The target is the regulatory protein MerR from Thermodesulfobium, possibly a single domain of it.

Target sequence: MPETSGFYAISIVSKMLSIHPQTIRRYEELGLICPKKLAGKTRVFSDEDIEILKKIQEFTKDLGINIAGVEVILRLSKRVEELESEVSRLNNLLKSISQEKEGENNESR

Starting nanobody, numbered sequentially along the chain: QVQLVETGGGLVQPGGSLRLSCTASGFTFSLPVMTWYRQAPGKQRELVAVIFLGGTSANYTDSVRGRFTISRDNTKNMVYLQMNSLKPEDTAVYYCNVLIKNSWGQGTQVTVSS

Backbone model:
């Protein structure tokens, strides 16, 4: 069976997580999830969006953190992830430059 | 490379105590959130506790509040879970997580049995 899954309609997500569709849309408006729009019209939710929605439920329902606090948590964690990725990219670039210089020095000797 | 390594699990009797540790290596920055989850046989992984970098506050699920204490090493990316008054229903594999890239370690087994 070809793997074409990983995009879900809002009704499927709502049933999977027991979250009202209006609440899911509110989380989108807050920027906590970023569903794709097929042909610019229909919202589809990725596996990543579903994992974020699960985390929102865990923090709100299980821990009692209000949605504003959950927003801060998720935004800060996302920002750190972005910075970690950028540091990794820059380190790989520096390594490539250093290896190129070492190759040039070895060759000139 | 990012790695999460949990240790400190074991077999204990009801009412006993264990202290779990997790090292989160491969990160450049201090982590804003560190968590403990657990997964009992045949059940979904569930959140247990969370601790934030910017404060001393921690949050717990009702099932562990008052018995478990989460703490972290402010110098670097280690998180701990002190588990007291353990019950058979606390039997699970315990995982730490840092809410970045949804990475998971192997976990550490806690078994509470008489």
């Amino acid at each position: 069976m070809p793997e074409t899954s990983g995009f879900y309609a809002i009704s499927i997500v709502s049933k999977m997580l027991s979250i009202h569709p209006q609440t899911i849309r509110r989380y989108e408006e807050l920027g906590l999830i970023c569903p794709k729009k097929l042909a610019g019209k229909t919202r589809v939710f990725s596996d990543e969006d579903i994992e974020i929605l699960k985390k929102i439920q865990e923090f709100t329902k299980d821990l009692g953190i209000n949605i504003a606090g959950v927003e801060v948590i998720l935004r800060l964690s996302k920002r750190v992830e972005e910075l970690e990725s950028e540091v990794s990219r820059l380190n790989n670039l520096l390594k490539s430059i250093s290896q190129e210089k070492e190759g040039e020095n070895n060759e000139s000797r | 490379q990012v790695q999460l390594v949990e240790t400190g699990g074991g077999l204990v009797q009801p009412g006993g105590s264990l202290r779990l540790s997790c090292t989160a290596s491969g990160f450049t920055f201090s982590l804003p959130v560190m968590t403990w989850y657990r997964q009992a046989p045949g059940k979904q992984r569930e959140l247990v506790a969370v601790i934030f970098l910017g404060g001393t506050s921690a949050n717990y699920t009702d099932s562990v509040r008052g018995r478990f204490t989460i703490s972290r090493d402010n110098t670097k990316n280690m998180v701990y879970l002190q588990m007291n008054s353990l019950k058979p229903e606390d039997t699970a594999v315990y995982y730490c997580n840092v809410l970045i890239k949804n990475s998971w370690g192997q976990g550490t087994q806690v078994t509470v049995s008489s």

All structures and binding outcomes described here are computed predictions, not measurements.

## Step 1: positions 32, 50 and 99

The binder receives tyrosine in place of Pro32, threonine in place of Val50 and tyrosine in place of Leu99. The proline rests on the target's Leu76 and Val80, the valine on its Phe59 and Leu63, and the leucine on its Lys55 and Phe59. Modelling suggests much poorer binding, and the starting design remains the current lead. No reliable pose emerges, so the cause is unclear.

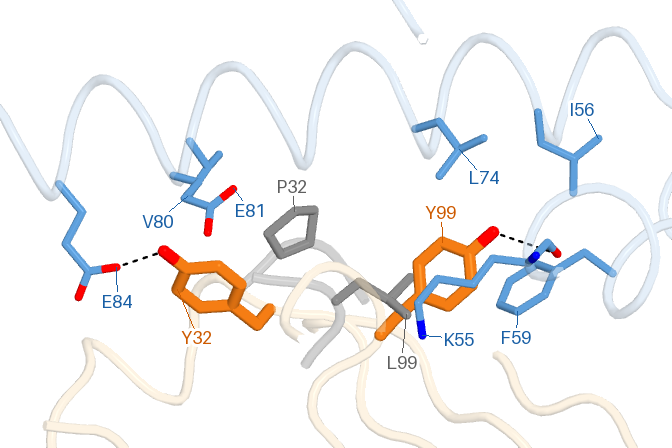
Tyrosines at binder positions 32 and 99 near the target's Lys55, Phe59 and Val80, with old side chains gray, new ones orange and target residues blue. Throughout, dashed lines are the polar contacts of just the one model drawn; the discussion ignores those that don't recur across predictions.

## Step 2: positions 28, 35 and 54

The changes are isoleucine in place of both Thr28 and Thr35, and alanine in place of Gly54. Only Thr28 touches the target steadily, hydrogen bonding to its Glu84. The binder bearing them is predicted to outperform the current lead and replaces it. Ile28 keeps the backbone bond and lies against the target's Glu84 and Val87, while Ile35 reaches its Phe59. The binder's Arg45 also pairs with the target's Glu51. Added nonpolar contact plausibly helps, though no single change can be credited.

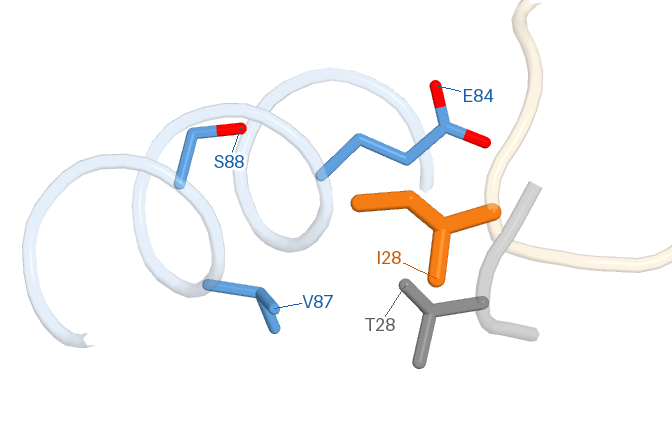
Isoleucine at binder position 28 with the target's Glu84, Val87 and Ser88.

## Step 3: positions 35 and 97

Valine goes in place of Ile35, which touches the target's Phe59, and serine in place of Asn97, which hydrogen bonds to its Lys55. Predicted affinity slips, and the current lead stands. Both contacts disappear, probably because the shorter side chains cannot reach.

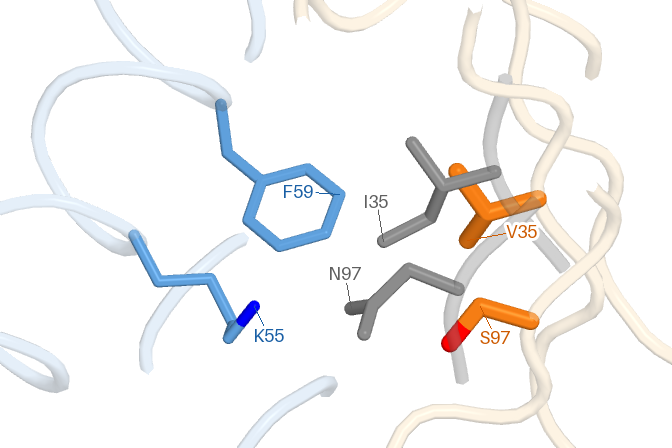
Valine 35 and serine 97 of the binder with the target's Lys55 and Phe59.

## Step 4: positions 34, 57 and 100

This step puts phenylalanine in place of Met34, alanine in place of Ser57 and threonine in place of Ile100. Only the isoleucine has steady partners, the target's Ser77, Val80 and Glu81. The mutant looks far weaker in the prediction and is discarded. Thr100 retains only Glu81, and the binder's Arg45 loses its salt bridges. Threonine may be a poorer fit for this helix face than isoleucine.

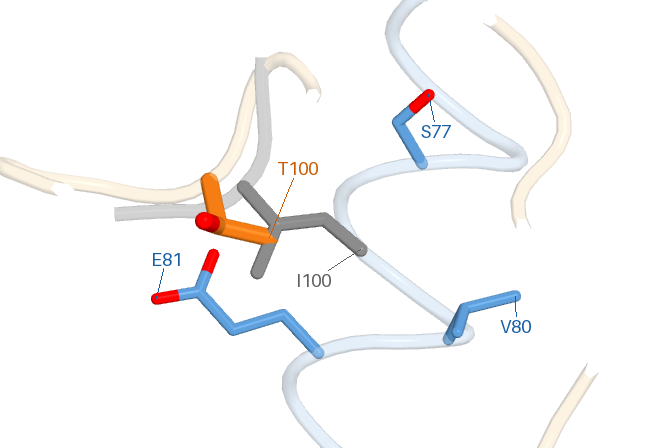
Threonine at binder position 100 with the target's Ser77, Val80 and Glu81.

## Step 5: positions 28, 29 and 52

The binder takes glycine in place of Ile28, leucine in place of Phe29 and valine in place of Phe52. The first two originals share the target's Glu84 and Val87, while Phe52 meets its Ile65 and Ile73. In predicted binding, this falls behind the current lead. The backbone bonds to Glu84 survive, but contact with Val87 and Ile65 goes, suggesting that smaller side chains cover too little nonpolar surface.

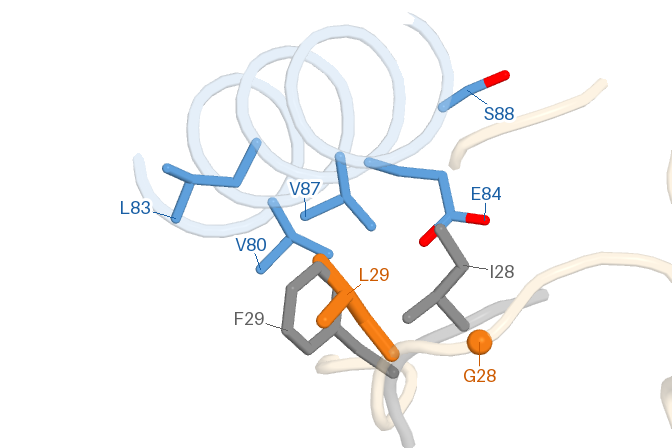
Glycine 28 and leucine 29 of the binder with the target's Val80, Glu84 and Val87.

## Step 6: positions 27, 99 and 102

Here glutamine stands in place of Phe27, isoleucine in place of Leu99 and lysine in place of Asn102. On the target, the phenylalanine touches Glu84, the leucine Lys55, Leu74 and Ser77, and the asparagine Glu51 and Lys55. Modelling suggests far poorer binding, so none is kept. Lys102 lacks the asparagine's hydrogen bond to the target's Lys55 and may repel that residue. The binder's Ile28 also loses its backbone bond to the target's Glu84.

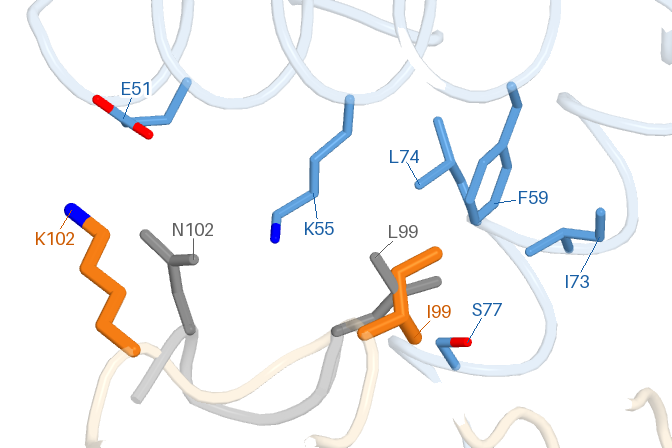
Isoleucine 99 and lysine 102 of the binder with the target's Glu51, Lys55 and Phe59.

## Step 7: positions 28, 59 and 100

The changes are aspartate in place of Ile28 and tyrosine in place of both Asn59 and Ile100. The originals contact the target around Glu84, Leu63 and Val80, respectively. This binder is predicted to underperform the current lead badly. It has no dependable pose, although an aspartate near the target's Glu84 could bring like charges together.

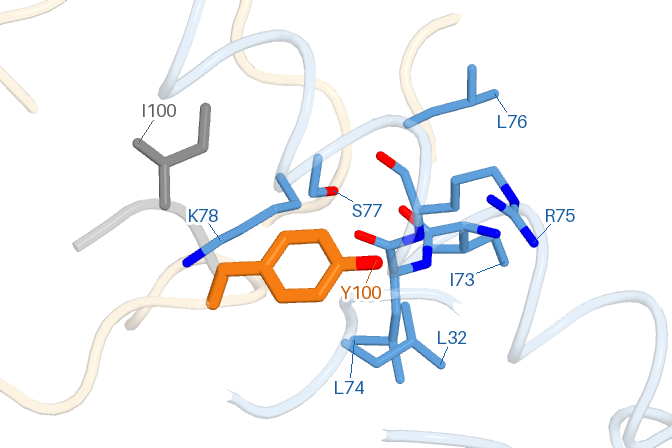
Tyrosine at binder position 100, overlaid on the earlier design's pose, with the target's Leu74, Ser77 and Lys78.

## Step 8: positions 28, 100 and 101

Threonine returns in place of Ile28, with phenylalanine in place of Ile100 and arginine in place of Lys101. Ile28 touches the target's Glu84 and Val87, and the other two share its Glu81. Computed affinity drops sharply, leaving the current lead unchanged. Phe100 shifts toward the target's Leu74 and Lys78, Arg101 finds no steady partner, and the binder's Tyr37 lets go of the target's Glu58. A ring at position 100 may displace the loop.

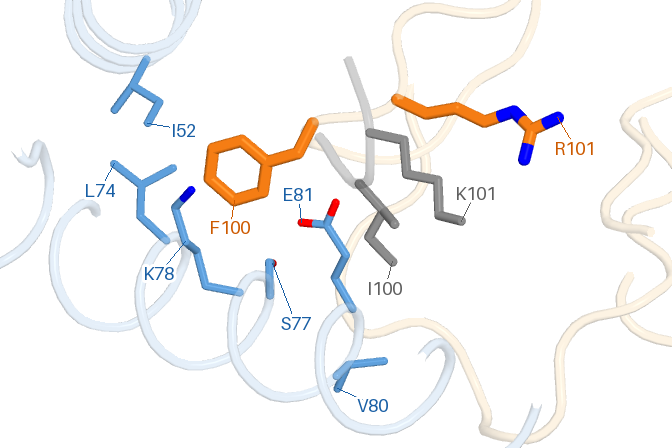
Phenylalanine 100 and arginine 101 of the binder with the target's Leu74, Lys78 and Glu81.

## Step 9: positions 29, 52 and 58

This step introduces tyrosine in place of both Phe29 and Phe52, and threonine in place of Ala58. Phe29 lies along the target's helix from Val80 to Val87, Phe52 meets its Ile65 and Ile73, and Ala58 has no steady partner. The mutant looks like an improvement in the prediction and becomes the current lead. Tyr52 trades the target's Ile65 for its Phe59, while Tyr29 keeps only its Glu84 and Val87. The backbone at binder positions 98, 99 and 101 now hydrogen bonds to the target's Lys55, which may outweigh the lost contacts.

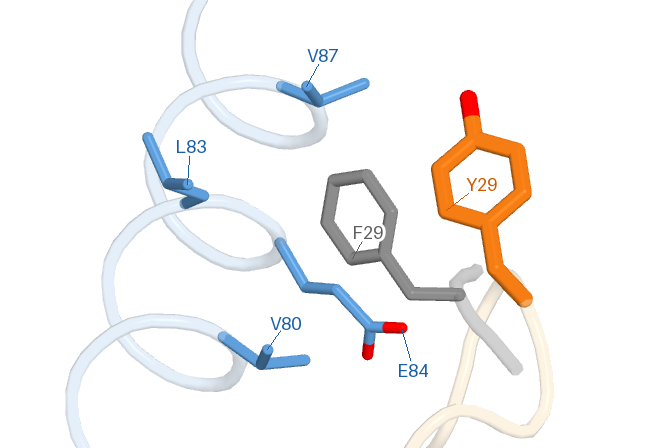
Tyrosine at binder position 29 with the target's Val80, Leu83, Glu84 and Val87.

## Step 10: positions 28, 31 and 97

The binder receives leucine in place of Ile28, aspartate in place of Leu31 and serine in place of Asn97. Ile28 now touches the target's Ser88, Leu31 has no steady partner, and Asn97 bonds to the target's Lys55. Predicted binding is a step backward from the current lead. Leu28 adds contact with the target's Glu84, but serine again forfeits the Lys55 bond, a likely cost.

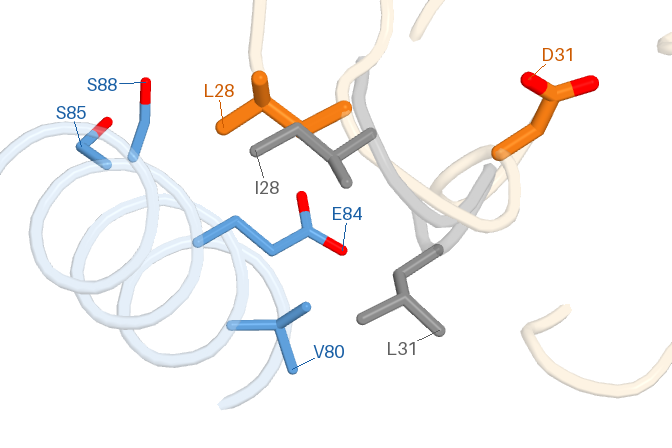
Leucine 28 and aspartate 31 of the binder with the target's Val80, Glu84 and Ser88.

## Step 11: positions 27, 52 and 102

Leucine goes in place of Phe27, methionine in place of Tyr52 and histidine in place of Asn102. On the target, the phenylalanine grazes Glu84, the tyrosine meets Phe59 and Ile73, and the asparagine touches Glu51. Modelling suggests much weaker binding, and the current lead stays. The pose is too uncertain to reveal why.

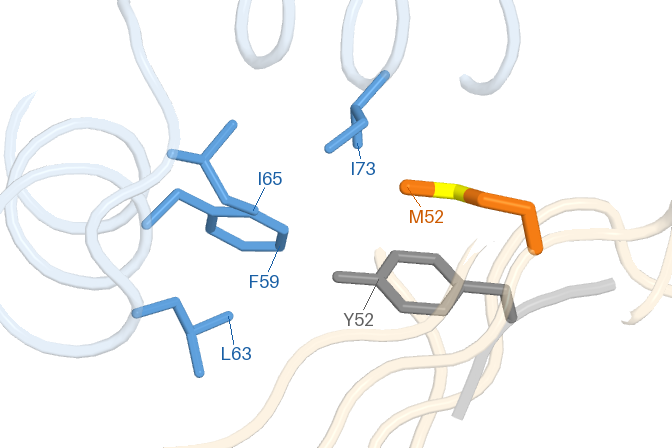
Methionine at binder position 52 with the target's Phe59, Ile65 and Ile73.

## Step 12: positions 52, 97 and 102

The changes are valine in place of Tyr52, tryptophan in place of Asn97 and lysine in place of Asn102. The tyrosine covers the target's Phe59 and Ile73, and the asparagines meet its Lys55 and Glu51, respectively. This binder is expected to trail the current lead by far. No credible pose forms, though tryptophan may be ill suited to asparagine's bonding role.

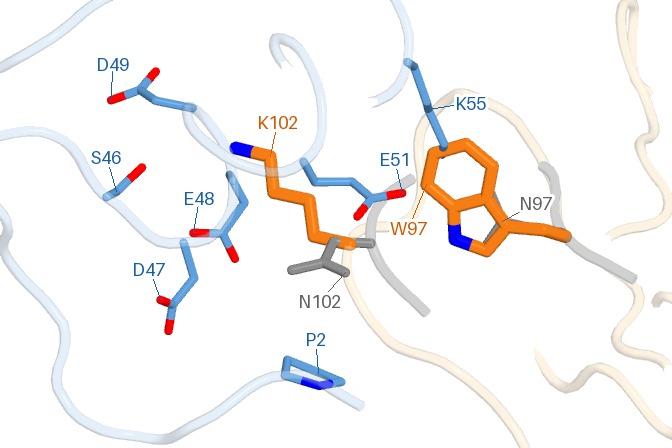
Tryptophan 97 and lysine 102 of the binder, overlaid on the earlier design's pose, with the target's Glu51 and Lys55.

## Step 13: positions 28, 31 and 59

Arginine enters in place of both Ile28 and Asn59, with isoleucine in place of Leu31. The first two originals touch the target's Ser88 and Leu63, respectively, while Leu31 lacks a steady contact. Predicted affinity falls steeply, and the changes are dropped. Without a trustworthy pose, a mismatch between arginine and the target's nonpolar Leu63 remains conjecture.

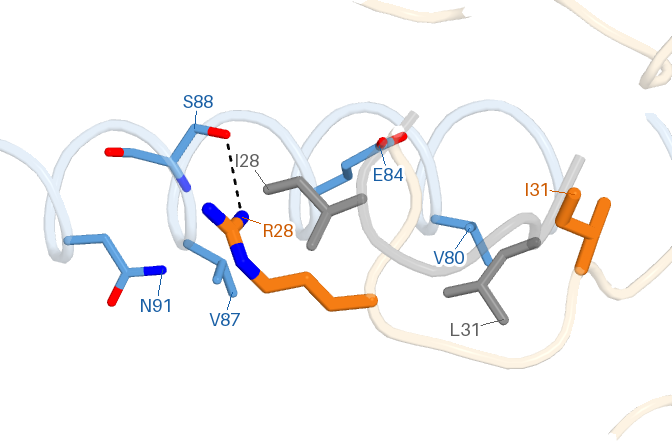
Arginine 28 and isoleucine 31 of the binder with the target's Glu84, Val87 and Ser88.

## Step 14: positions 33, 52 and 99

The binder takes isoleucine in place of both Val33 and Tyr52, and aspartate in place of Leu99. On the target, the valine brushes Ile73 and Ser77, the tyrosine meets Phe59 and Ile73, and the leucine sits among Lys55, Phe59 and Leu74. The mutant looks far worse in the prediction and is set aside. Its placement is unresolved, but burying a charge at leucine's largely nonpolar site would probably be costly.

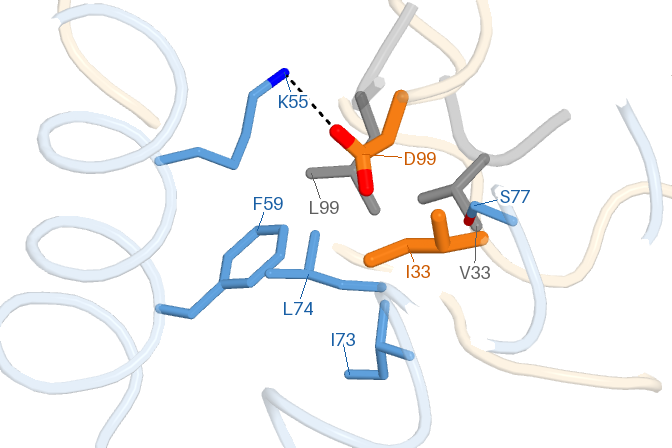
Isoleucine 33 and aspartate 99 of the binder with the target's Phe59, Ile73 and Leu74.

## Step 15: positions 30, 97 and 99

This step puts tyrosine in place of Ser30, which skims the target's Glu84, and aspartate in place of both Asn97 and Leu99, which bond to its Lys55. Predicted binding falls far short of the current lead. Again no pose is reliable. Any attraction to the lysine apparently fails to offset the disruption.

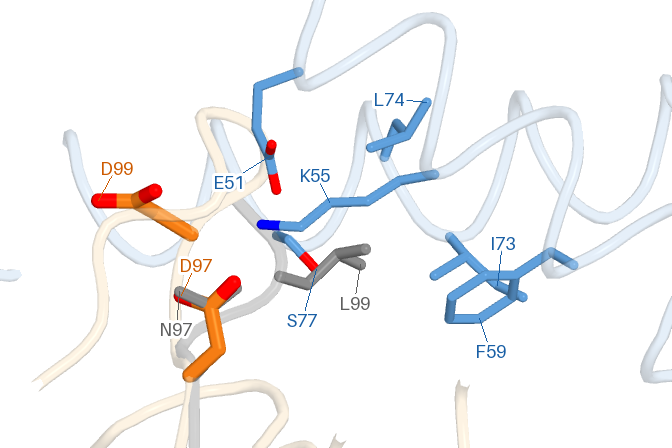
Aspartates at binder positions 97 and 99, overlaid on the earlier design's pose, with the target's Lys55, Phe59 and Leu74.

## Step 16: positions 31, 50 and 99

Alanine goes in place of both Leu31 and Val50, and phenylalanine in place of Leu99. Leu31 has no steady partner, whereas the other two share the target's Phe59. Modelling suggests far poorer binding, so the current lead holds. Phe99 keeps leucine's contacts and adds the target's Ile73, yet the binder's Arg45 loses its salt bridges and its Asn97 releases the target's Lys55. The ring may pry these polar contacts apart.

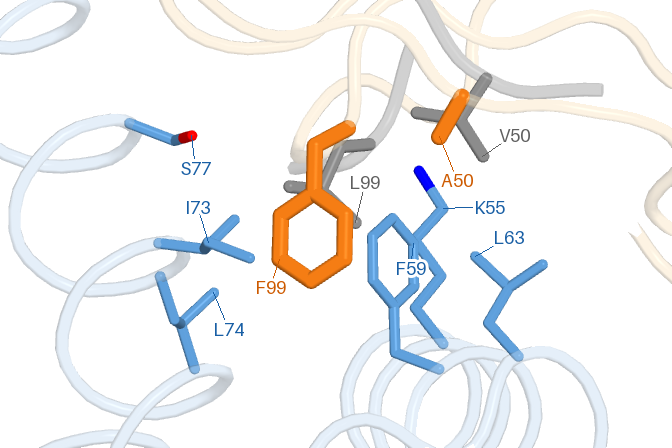
Alanine 50 and phenylalanine 99 of the binder with the target's Lys55, Phe59 and Ile73.

## Step 17: positions 29 and 32

Phenylalanine returns in place of Tyr29, which touches the target's Glu84 and Val87, alongside histidine in place of Pro32, now without a steady partner. The binder bearing both is predicted to outperform the current lead and succeeds it. Phe29 makes no lasting contact, but His32 rests on the target's Val80 and hydrogen bonds to its Glu84. That glutamate also gains a backbone bond from the binder's Ile28 and a salt bridge with its Lys101. This network plausibly explains the gain, though the two changes are not separated.

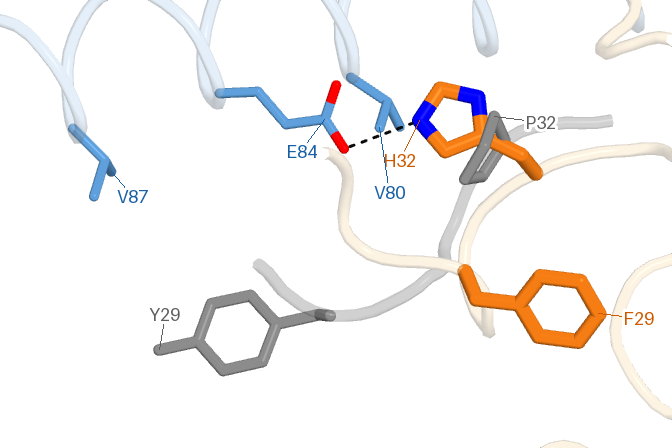
Phenylalanine 29 and histidine 32 of the binder with the target's Val80, Glu84 and Val87.

## What the predictions favor

The design from step 17 is the best overall, with a confidently modelled interface and far better predicted binding than the start. It carries forward Ile28, His32, Ile35, Tyr52, Ala54 and Thr58.

Final sequence: QVQLVETGGGLVQPGGSLRLSCTASGFIFSLHVMIWYRQAPGKQRELVAVIYLAGTSTNYTDSVRGRFTISRDNTKNMVYLQMNSLKPEDTAVYYCNVLIKNSWGQGTQVTVSS

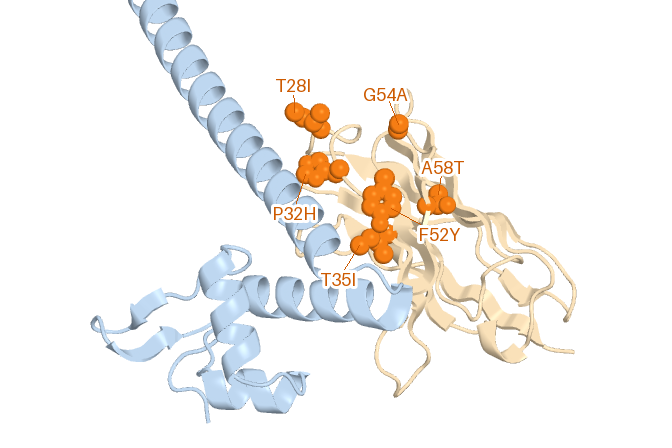
The final complex, with the target pale blue, the binder pale orange and side chains that differ from the start as orange spheres.

The predictions favor nonpolar cover for the target's Phe59, Leu63, Ile73 and Leu74, supplied by the binder's Ile35, Leu47, Val50 and Leu99 and an aromatic ring at position 52. The binder's Ile100 suits the helix face around the target's Ser77 and Glu81.

The surrounding charges call for precise partners. The target's Lys55 takes hydrogen bonds from the binder's Asn97 and the adjoining loop backbone. Its Glu51 and Glu58 pair with the binder's Arg45, with Tyr37 also bonding to Glu58. Its Glu81 and Glu84 pair with the binder's Lys101, and Glu84 also accepts bonds from the binder's His32 and the backbone of Ile28.

Because changes always come in groups, the cautions are inferences. The predictions disfavor replacing the binder's Asn97, Leu99, Ile100 or Asn102, removing the ring at position 52, shortening Ile35, and placing charge at position 28 or 99.